User: Here are a target, the flagellar protein FliT from Paenibacillus, and a nanobody designed against it.

Target: MSLSNNGKDWVAEWLMQLKDYYLEILKEPSFEAYERVSSHINKCYEELAIYSIGPEHKTELQEIQRYHHQLIDIIQFEQSQLRNKMDLLDRKQAANNQYQRYQASQESFFLDRKQ

Starting nanobody: DVQLVESGGGLVQAGGSLRLSCAASGFTYRMPGTYWGRQAPGKGREWVSGILELGSPKAYASSVKGRFTISRDNAKNTLYLQMNNLKPEDTALYYCVKSPSPFFNVIDDDDVIDYWGQGTQVTVSS

Predicted complex (target, then binder):
């Protein structure tokens, strides 16, 4: 149900705001750009969840969904690259921990290698 | 075969906590809409909380904000809802939904076919 007090179509207003946020991110897309407005995007989805969204909005919904898909693909690629880096670091840390077993140990958090 | 299976419901006293799970299987990609809904006796369905594919951002209905936390484990294809400080008005059948639309209440669109779990009952006594 639309919450219109002044004849406004609040679904159209929230869709327009949501579209504008996606378009702003897509100017220079990144996870950081998304994070800067993610709370505003959340608000748009929260407000839209109150209403029934009828077929008169289908074209705009499809447009926004296309932008959403583009952004998610970019971010998922970034996260995949970051995960590969973190896996490499974890393997390096495991090798360092094995090596440290041959040296005098310290109970502190700061260990020096003595090779 | 597409399947959504909820669990974790039960009877709890007001102020208590429950954790719901929704195990998903058989889905192909392009299901951006991932959320929990609920239906109290004699009432319509109510959207409760949604989460995007990346695990962030998360969105909540005003009636549960600050008390409920949605999360997901993509490796297990499982959606969670942590419900704290439960109130009698939270009593409902809770169900998870996956949708090809990131929007929760699209009507009269033959291209948007949502998949619904059967639900898990949450009953909060005073």
């Amino acid at each position: 149900m639309s919450l219109s007090n002044n004849g406004k179509d609040w679904v159209a207003e929230w869709l327009m705001q949501l579209k504008d946020y996606y378009l702003e991110i897509l100017k220079e897309p990144s996870f950081e750009a998304y994070e800067r407005v993610s709370s505003h995007i959340n608000k748009c989805y929260e407000e839209l969840a109150i209403y029934s969204i009828g077929p008169e909005h289908k074209t705009e919904l499809q447009e926004i969904q296309r932008y959403h898909h583009q952004l998610i693909d970019i971010i998922q690629f970034e996260q995949s690259q970051l995960r590969n880096k973190m896996d490499l670091l974890d393997r390096k840390q495991a090798a360092n921990n094995q090596y440290q077993r041959y040296q005098a140990s310290q109970e502190s958090f700061f260990l020096d290698r003595k090779q | 075969d597409v399947q959504l299976v909820e669990s974790g419901g039960g009877l709890v006293q007001a102020g208590g906590s429950l954790r719901l799970s929704c195990a998903a299987s058989g889905f192909t990609y392009r299901m951006p809409g991932t959320y929990w809904g609920r239906q109290a006796p004699g009432k319509g369905r109510e959207w409760v909380s949604g989460i995007l594919e990346l695990g962030s951002p998360k969105a909540y209905a005003s009636s549960v904000k600050g008390r409920f936390t949605i999360s997901r484990d993509n490796a297990k294809n499982t959606l969670y809802l942590q419900m704290n400080n439960l109130k009698p008005e939270d009593t409902a059948l809770y169900y998870c939904v996956k949708s090809p639309s990131p929007f929760f209440n699209v009507i009269d669109d033959d291209d948007v076919i949502d998949y619904w779990g059967q639900g898990t009952q949450v009953t909060v006594s005073s």

Where do they meet?

Expert: Every structure and binding outcome here comes from a prediction, and none from an assay. Residues are numbered sequentially along each chain, without an antibody numbering scheme.

The site is mostly helical. The binder's CDR3 sets F103 among target L15, L18, Y45, L48, I53, L61 and I64, runs alongside the target loop from Y51 to G54, and pairs acidic residues with target K58. CDR2 reaches target N42, E46, H68, I72 and I75, while CDR1 touches H69.

User: What does N105T look like alongside V106M, as the candidate N105->T/V106->M?

Expert: Computed binding stays about level, so the starting design remains the current lead. In CDR3, T105 keeps the asparagine's hydrogen bond to the backbone of target Y51. The backbone pairing with target I53 passes from binder position 105 to M106, which gives up the valine's contact with target L61. Binder I107 now touches L61, so the loop seems to trade contacts for similar ones.

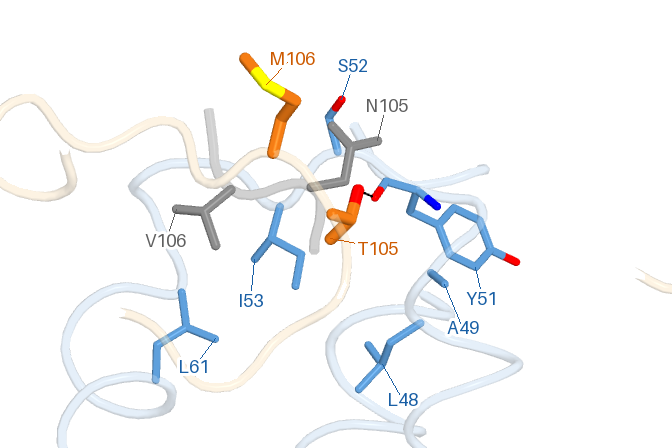
N105->T/V106->M beside target A49, Y51, I53 and L61, with old side chains gray, new ones orange and target residues blue. Dashes in these pictures mark polar contacts in a single prediction; the text goes by what most predictions agree on, which may be fewer bonds.

User: And I113->V?

Expert: Computed binding is essentially unchanged, and the substitution is not kept. Neither residue at this CDR3 position makes lasting contact with the target, which probably explains why losing a methyl group matters so little.

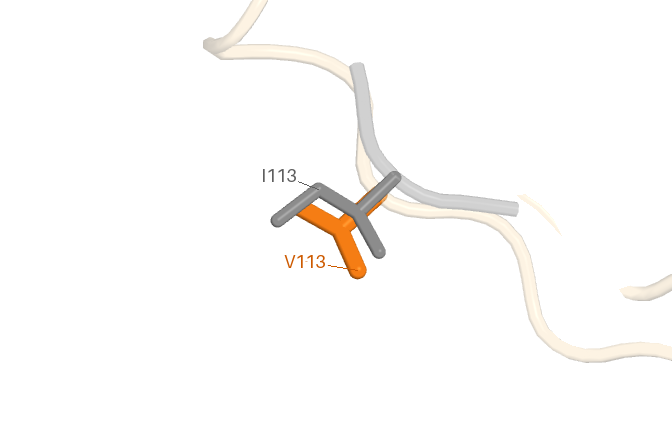
I113->V, with no target residue near enough to draw.

User: How does L54->G/F103->L fare?

Expert: Computed binding goes down sharply, and the nanobody can no longer be placed reliably. In the current lead, L54 of CDR2 lies against target I72 and I75, and F103 fills the hydrophobic pocket around target L15, L18 and Y45. Both substitutions remove nonpolar surface, so either or both could be responsible.

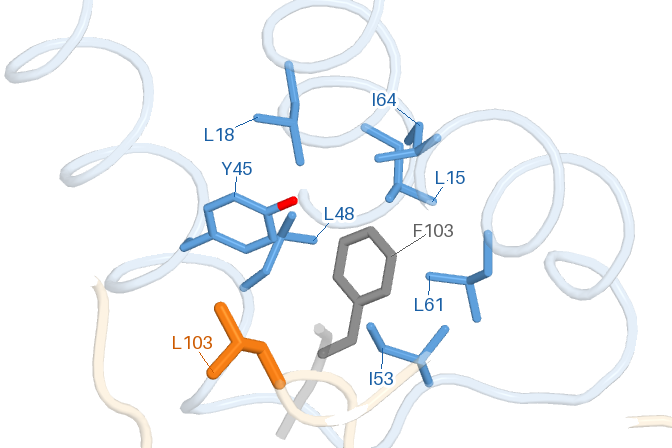
F103->L with target L15, L18, Y45, L48, I53, L61 and I64.

User: What about D111->S?

Expert: Computed binding goes down. D111 in CDR3 forms a salt bridge with target K58, whereas the short, neutral serine only grazes K58 and Q62. Binder D109 loses its bridge to that lysine too, suggesting that the charge at 111 helps hold this acidic stretch in place.

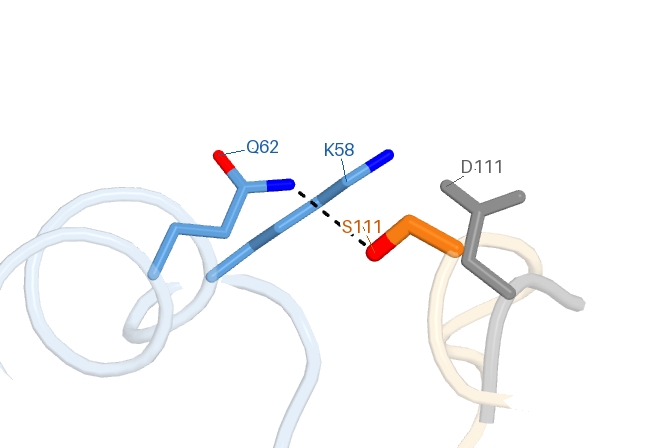
D111->S near target K58 and Q62.

User: What happens with P32->V/P100->Q?

Expert: Computed binding goes up, and this candidate becomes the current lead. In CDR1, P32 hardly reaches target H68, but V32 rests against both H68 and H69. In CDR3, the backbone hydrogen bond from position 100 moves from target Q65 to H69, which Q100 also leans on. Binder L54 gains target Y34, although binder E53 loses its hydrogen bond to H68 and framework K65 its salt bridge to target E46.

Replacing prolines may let the loops settle around the histidines, but neither substitution can be credited alone.

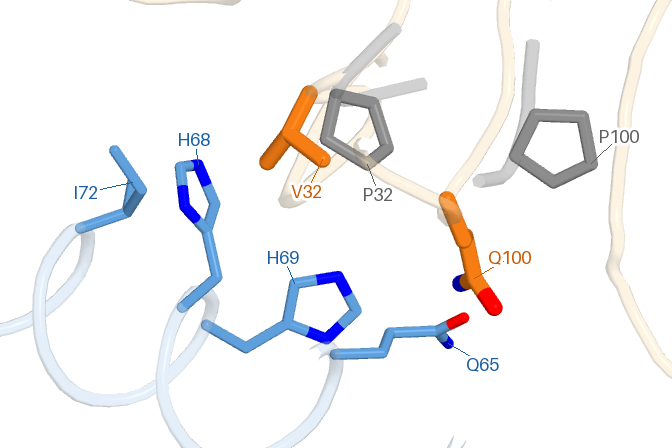
P32->V/P100->Q with target Q65, H68, H69 and I72.

User: With those in place, what does P102->G/I107->L do?

Expert: It sends computed binding far down, leaving no dependable model of the complex. The current lead's P102 sits against target Y45, Q65 and H68, and its I107 touches target S52 and I53 while pairing with the I53 backbone. Glycine may loosen CDR3 and leucine may fit the target loop less well, but their effects cannot be separated.

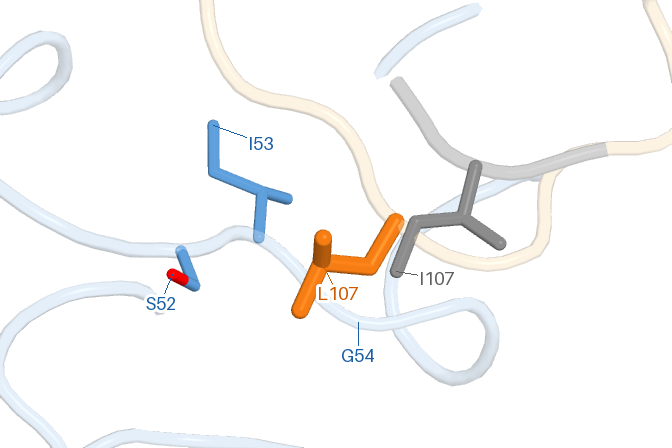
I107->L beside target S52, I53 and G54.

User: And R30->M/L52->S?

Expert: Computed binding goes down steeply, and the binder's placement becomes uncertain. In the current lead, R30 of CDR1 touches target H69 and forms a salt bridge with D73, while L52 of CDR2 meets target Y45. Methionine cannot supply the charge, and serine offers the ring little nonpolar surface. Either loss might account for the drop.

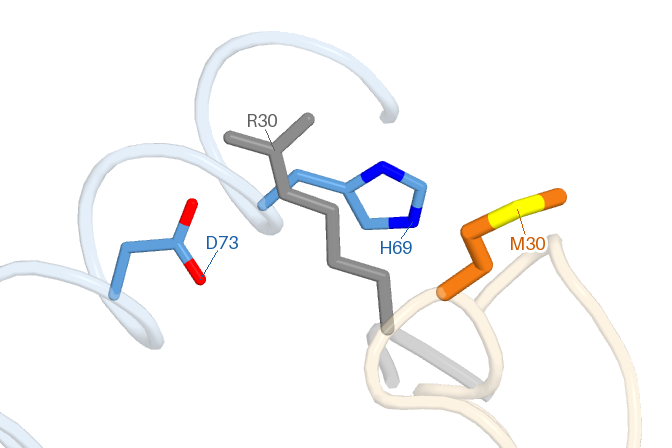
R30->M near target H69 and D73.

User: What comes of P57->A?

Expert: Computed binding goes up, so A57 joins V32 and Q100 in the current lead. The proline in CDR2 touches target N42 and Y45, while alanine keeps only N42, and binder V32 slips off target H69. These contacts do not explain the gain. Perhaps a small residue without proline's ring lets the backbone sit more comfortably.

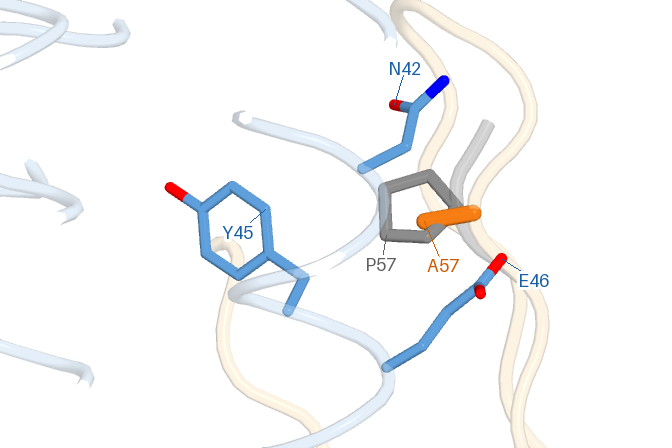
P57->A with target N42, Y45 and E46.

User: How does S56->V/I107->G compare?

Expert: Here computed binding goes down, and the current lead stands. Binder S56 hydrogen-bonds to target N42. Valine lacks the hydroxyl, and in a shifted pose it lies against target Y34 and I72, with a backbone hydrogen bond to Y34. G107 keeps the backbone pairing with target I53 but loses the isoleucine's packing along S52 to G54. Binder Y29 also loses its hydrogen bond to target D73. The new contacts apparently fail to repay these losses.

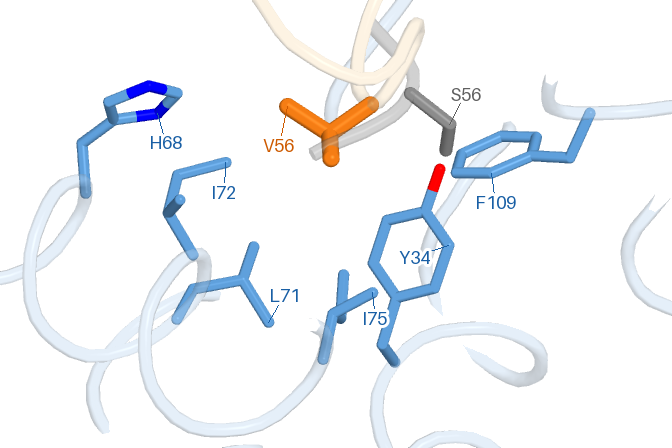
S56->V with target Y34, H68, L71, I72 and I75, the old binder overlaid on the new pose.

User: What about L52->Y?

Expert: Computed binding goes down a long way. Like leucine, the tyrosine touches target Y45, and it adds a contact with H68 and a hydrogen bond to Y22. However, binder S56 loses target N42, and binder F103 loses target L48. The larger ring probably disturbs the fit of its neighbours.

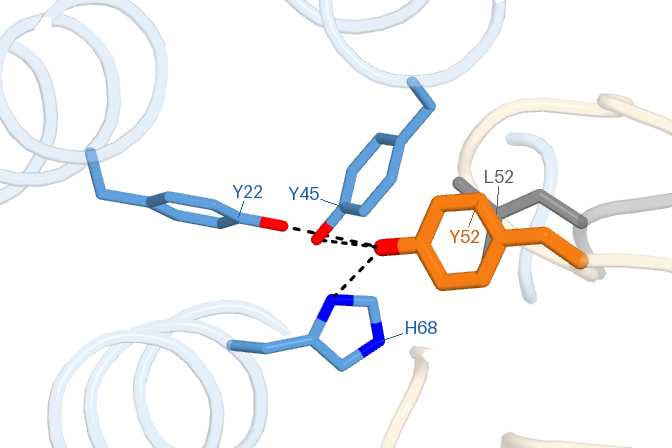
L52->Y among target Y22, Y45 and H68.

User: And L54->N?

Expert: There is a large fall in computed binding, with no trustworthy placement of the nanobody. In the current lead, L54 nestles among target Y34, H68, L71, I72 and I75. Asparagine is similar in size but polar, so this patch likely needs a hydrophobic partner.

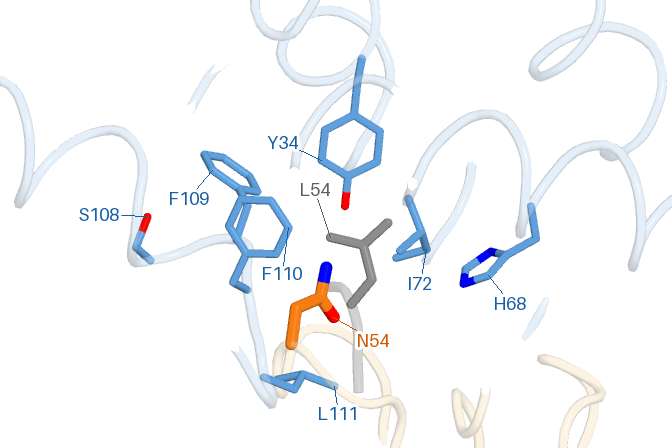
L54->N near target Y34, H68 and I72, the candidate overlaid on the earlier design's pose.

User: What does K58->V/P102->A give?

Expert: Computed binding goes down heavily, and the predicted arrangement is again unreliable. The binder's K58, in CDR2, hydrogen-bonds through its backbone to target E46, which valine could in principle also do. Alanine at 102 removes the ring that meets target Y45, Q65 and H68. Both candidates lacking P102 fare badly, hinting that it matters, though each carries another substitution.

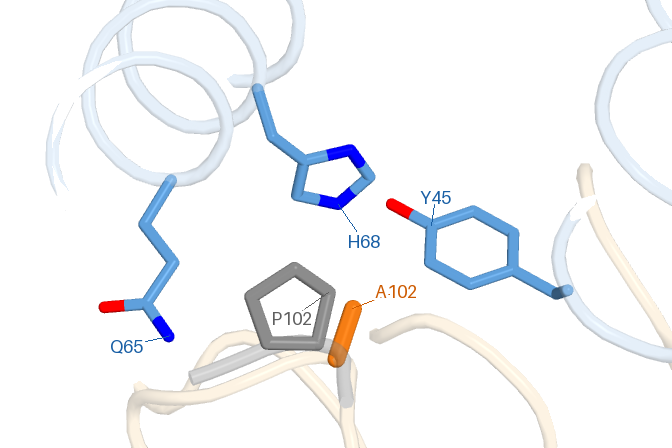
P102->A with target Y45, Q65 and H68.

User: How about E53->L/L54->M?

Expert: This pair takes computed binding down sharply. Binder E53 has no lasting target contact in the current lead, but as the pose shifts, L53 takes over target Y34, H68 and I72 from position 54. M54 retains only I75, and binder Y29 loses its hydrogen bond to target D73. Extra hydrophobic surface may be pulling CDR2 out of register, though the blame cannot be divided.

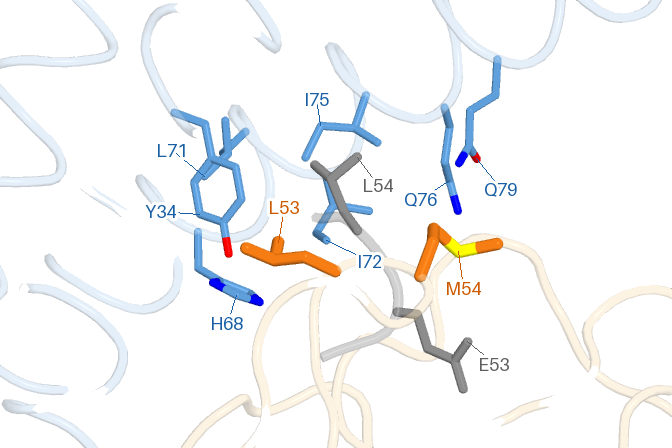
E53->L/L54->M with target Y34, H68, L71, I72 and I75, the old binder overlaid on the new pose.

User: What is the effect of A57->R?

Expert: Computed binding goes far down. Arginine still touches target N42, but binder S56 loses its hydrogen bond there and binder L54 loses target I75. A new hydrogen bond from binder D111 to target Q62 does not make up for it. With alanine also ahead of proline, position 57 seems to favor a small side chain.

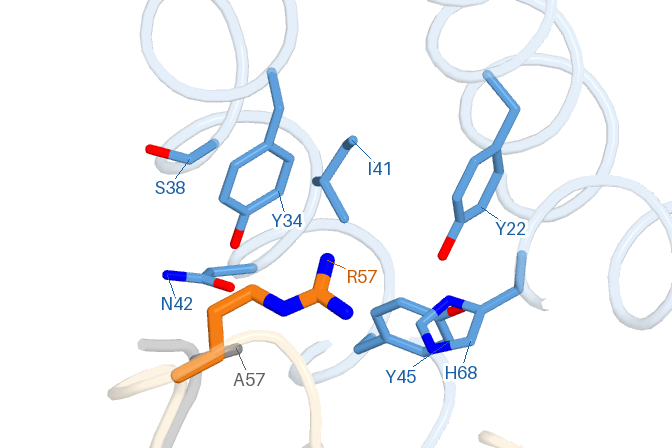
A57->R near target Y34, S38, I41, N42 and Y45, the old binder overlaid on the new pose.

User: And S56->D?

Expert: Computed binding holds roughly steady, so the serine stays. Aspartate still hydrogen-bonds to target N42, now through a backbone interaction, and binder V106 gains a contact with target I53. Keeping a link to N42 may be enough here.

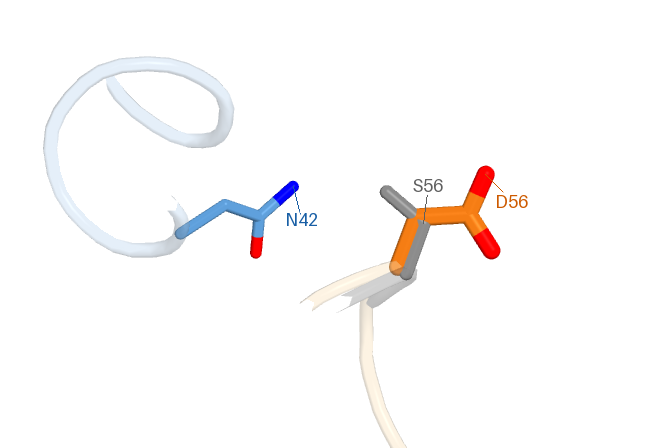
S56->D beside target N42.

User: What does G55->T do?

Expert: Computed binding goes down. This CDR2 glycine only brushes target Y34 and N42. Threonine presses on Y34 and hydrogen-bonds to N42, but binder S56 loses its own bond to N42. The bond is thus merely exchanged, and a branched residue may strain a turn that suits glycine.

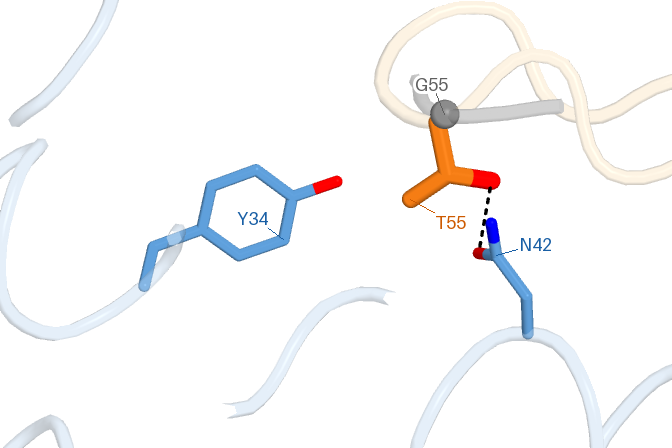
G55->T with target Y34 and N42.

User: Which design is best overall?

Expert: The one carrying P32->V/P57->A/P100->Q. Its computed binding is far above that of the starting design, and its interface is predicted with confidence.

Final nanobody: DVQLVESGGGLVQAGGSLRLSCAASGFTYRMVGTYWGRQAPGKGREWVSGILELGSAKAYASSVKGRFTISRDNAKNTLYLQMNNLKPEDTALYYCVKSQSPFFNVIDDDDVIDYWGQGTQVTVSS

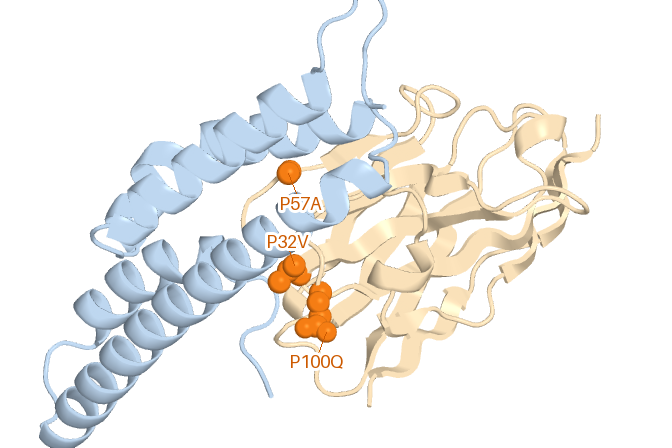
The final complex, with the target pale blue, the binder pale orange and side chains that differ from the start as orange spheres.

User: So what does this target want from a binder?

Expert: The predictions favor hydrophobic anchors in two places. Binder L54 covers the patch of target Y34, H68, L71, I72 and I75, and binder F103 fills the pocket of target L15, L18, Y45, L48, L61 and I64. Between them, binder L52 and P102 meet target Y45. The cases for F103 and P102 rest on contacts and paired substitutions, so they are less certain.

Around these anchors, the favored design has an acid at binder 111 for target K58, R30 and Y29 for target D73, and backbone pairing from N105 and I107 to target I53. V32 and Q100, favored as a pair, meet target H68 and H69. Near target N42, the predictions prefer compact binder residues: glycine at 55, serine or aspartate at 56, and alanine at 57.

They argue against a polar residue at binder 54, a neutral serine at 111, and added bulk at 52, 55 or 57, where a new contact tends to cost an existing one.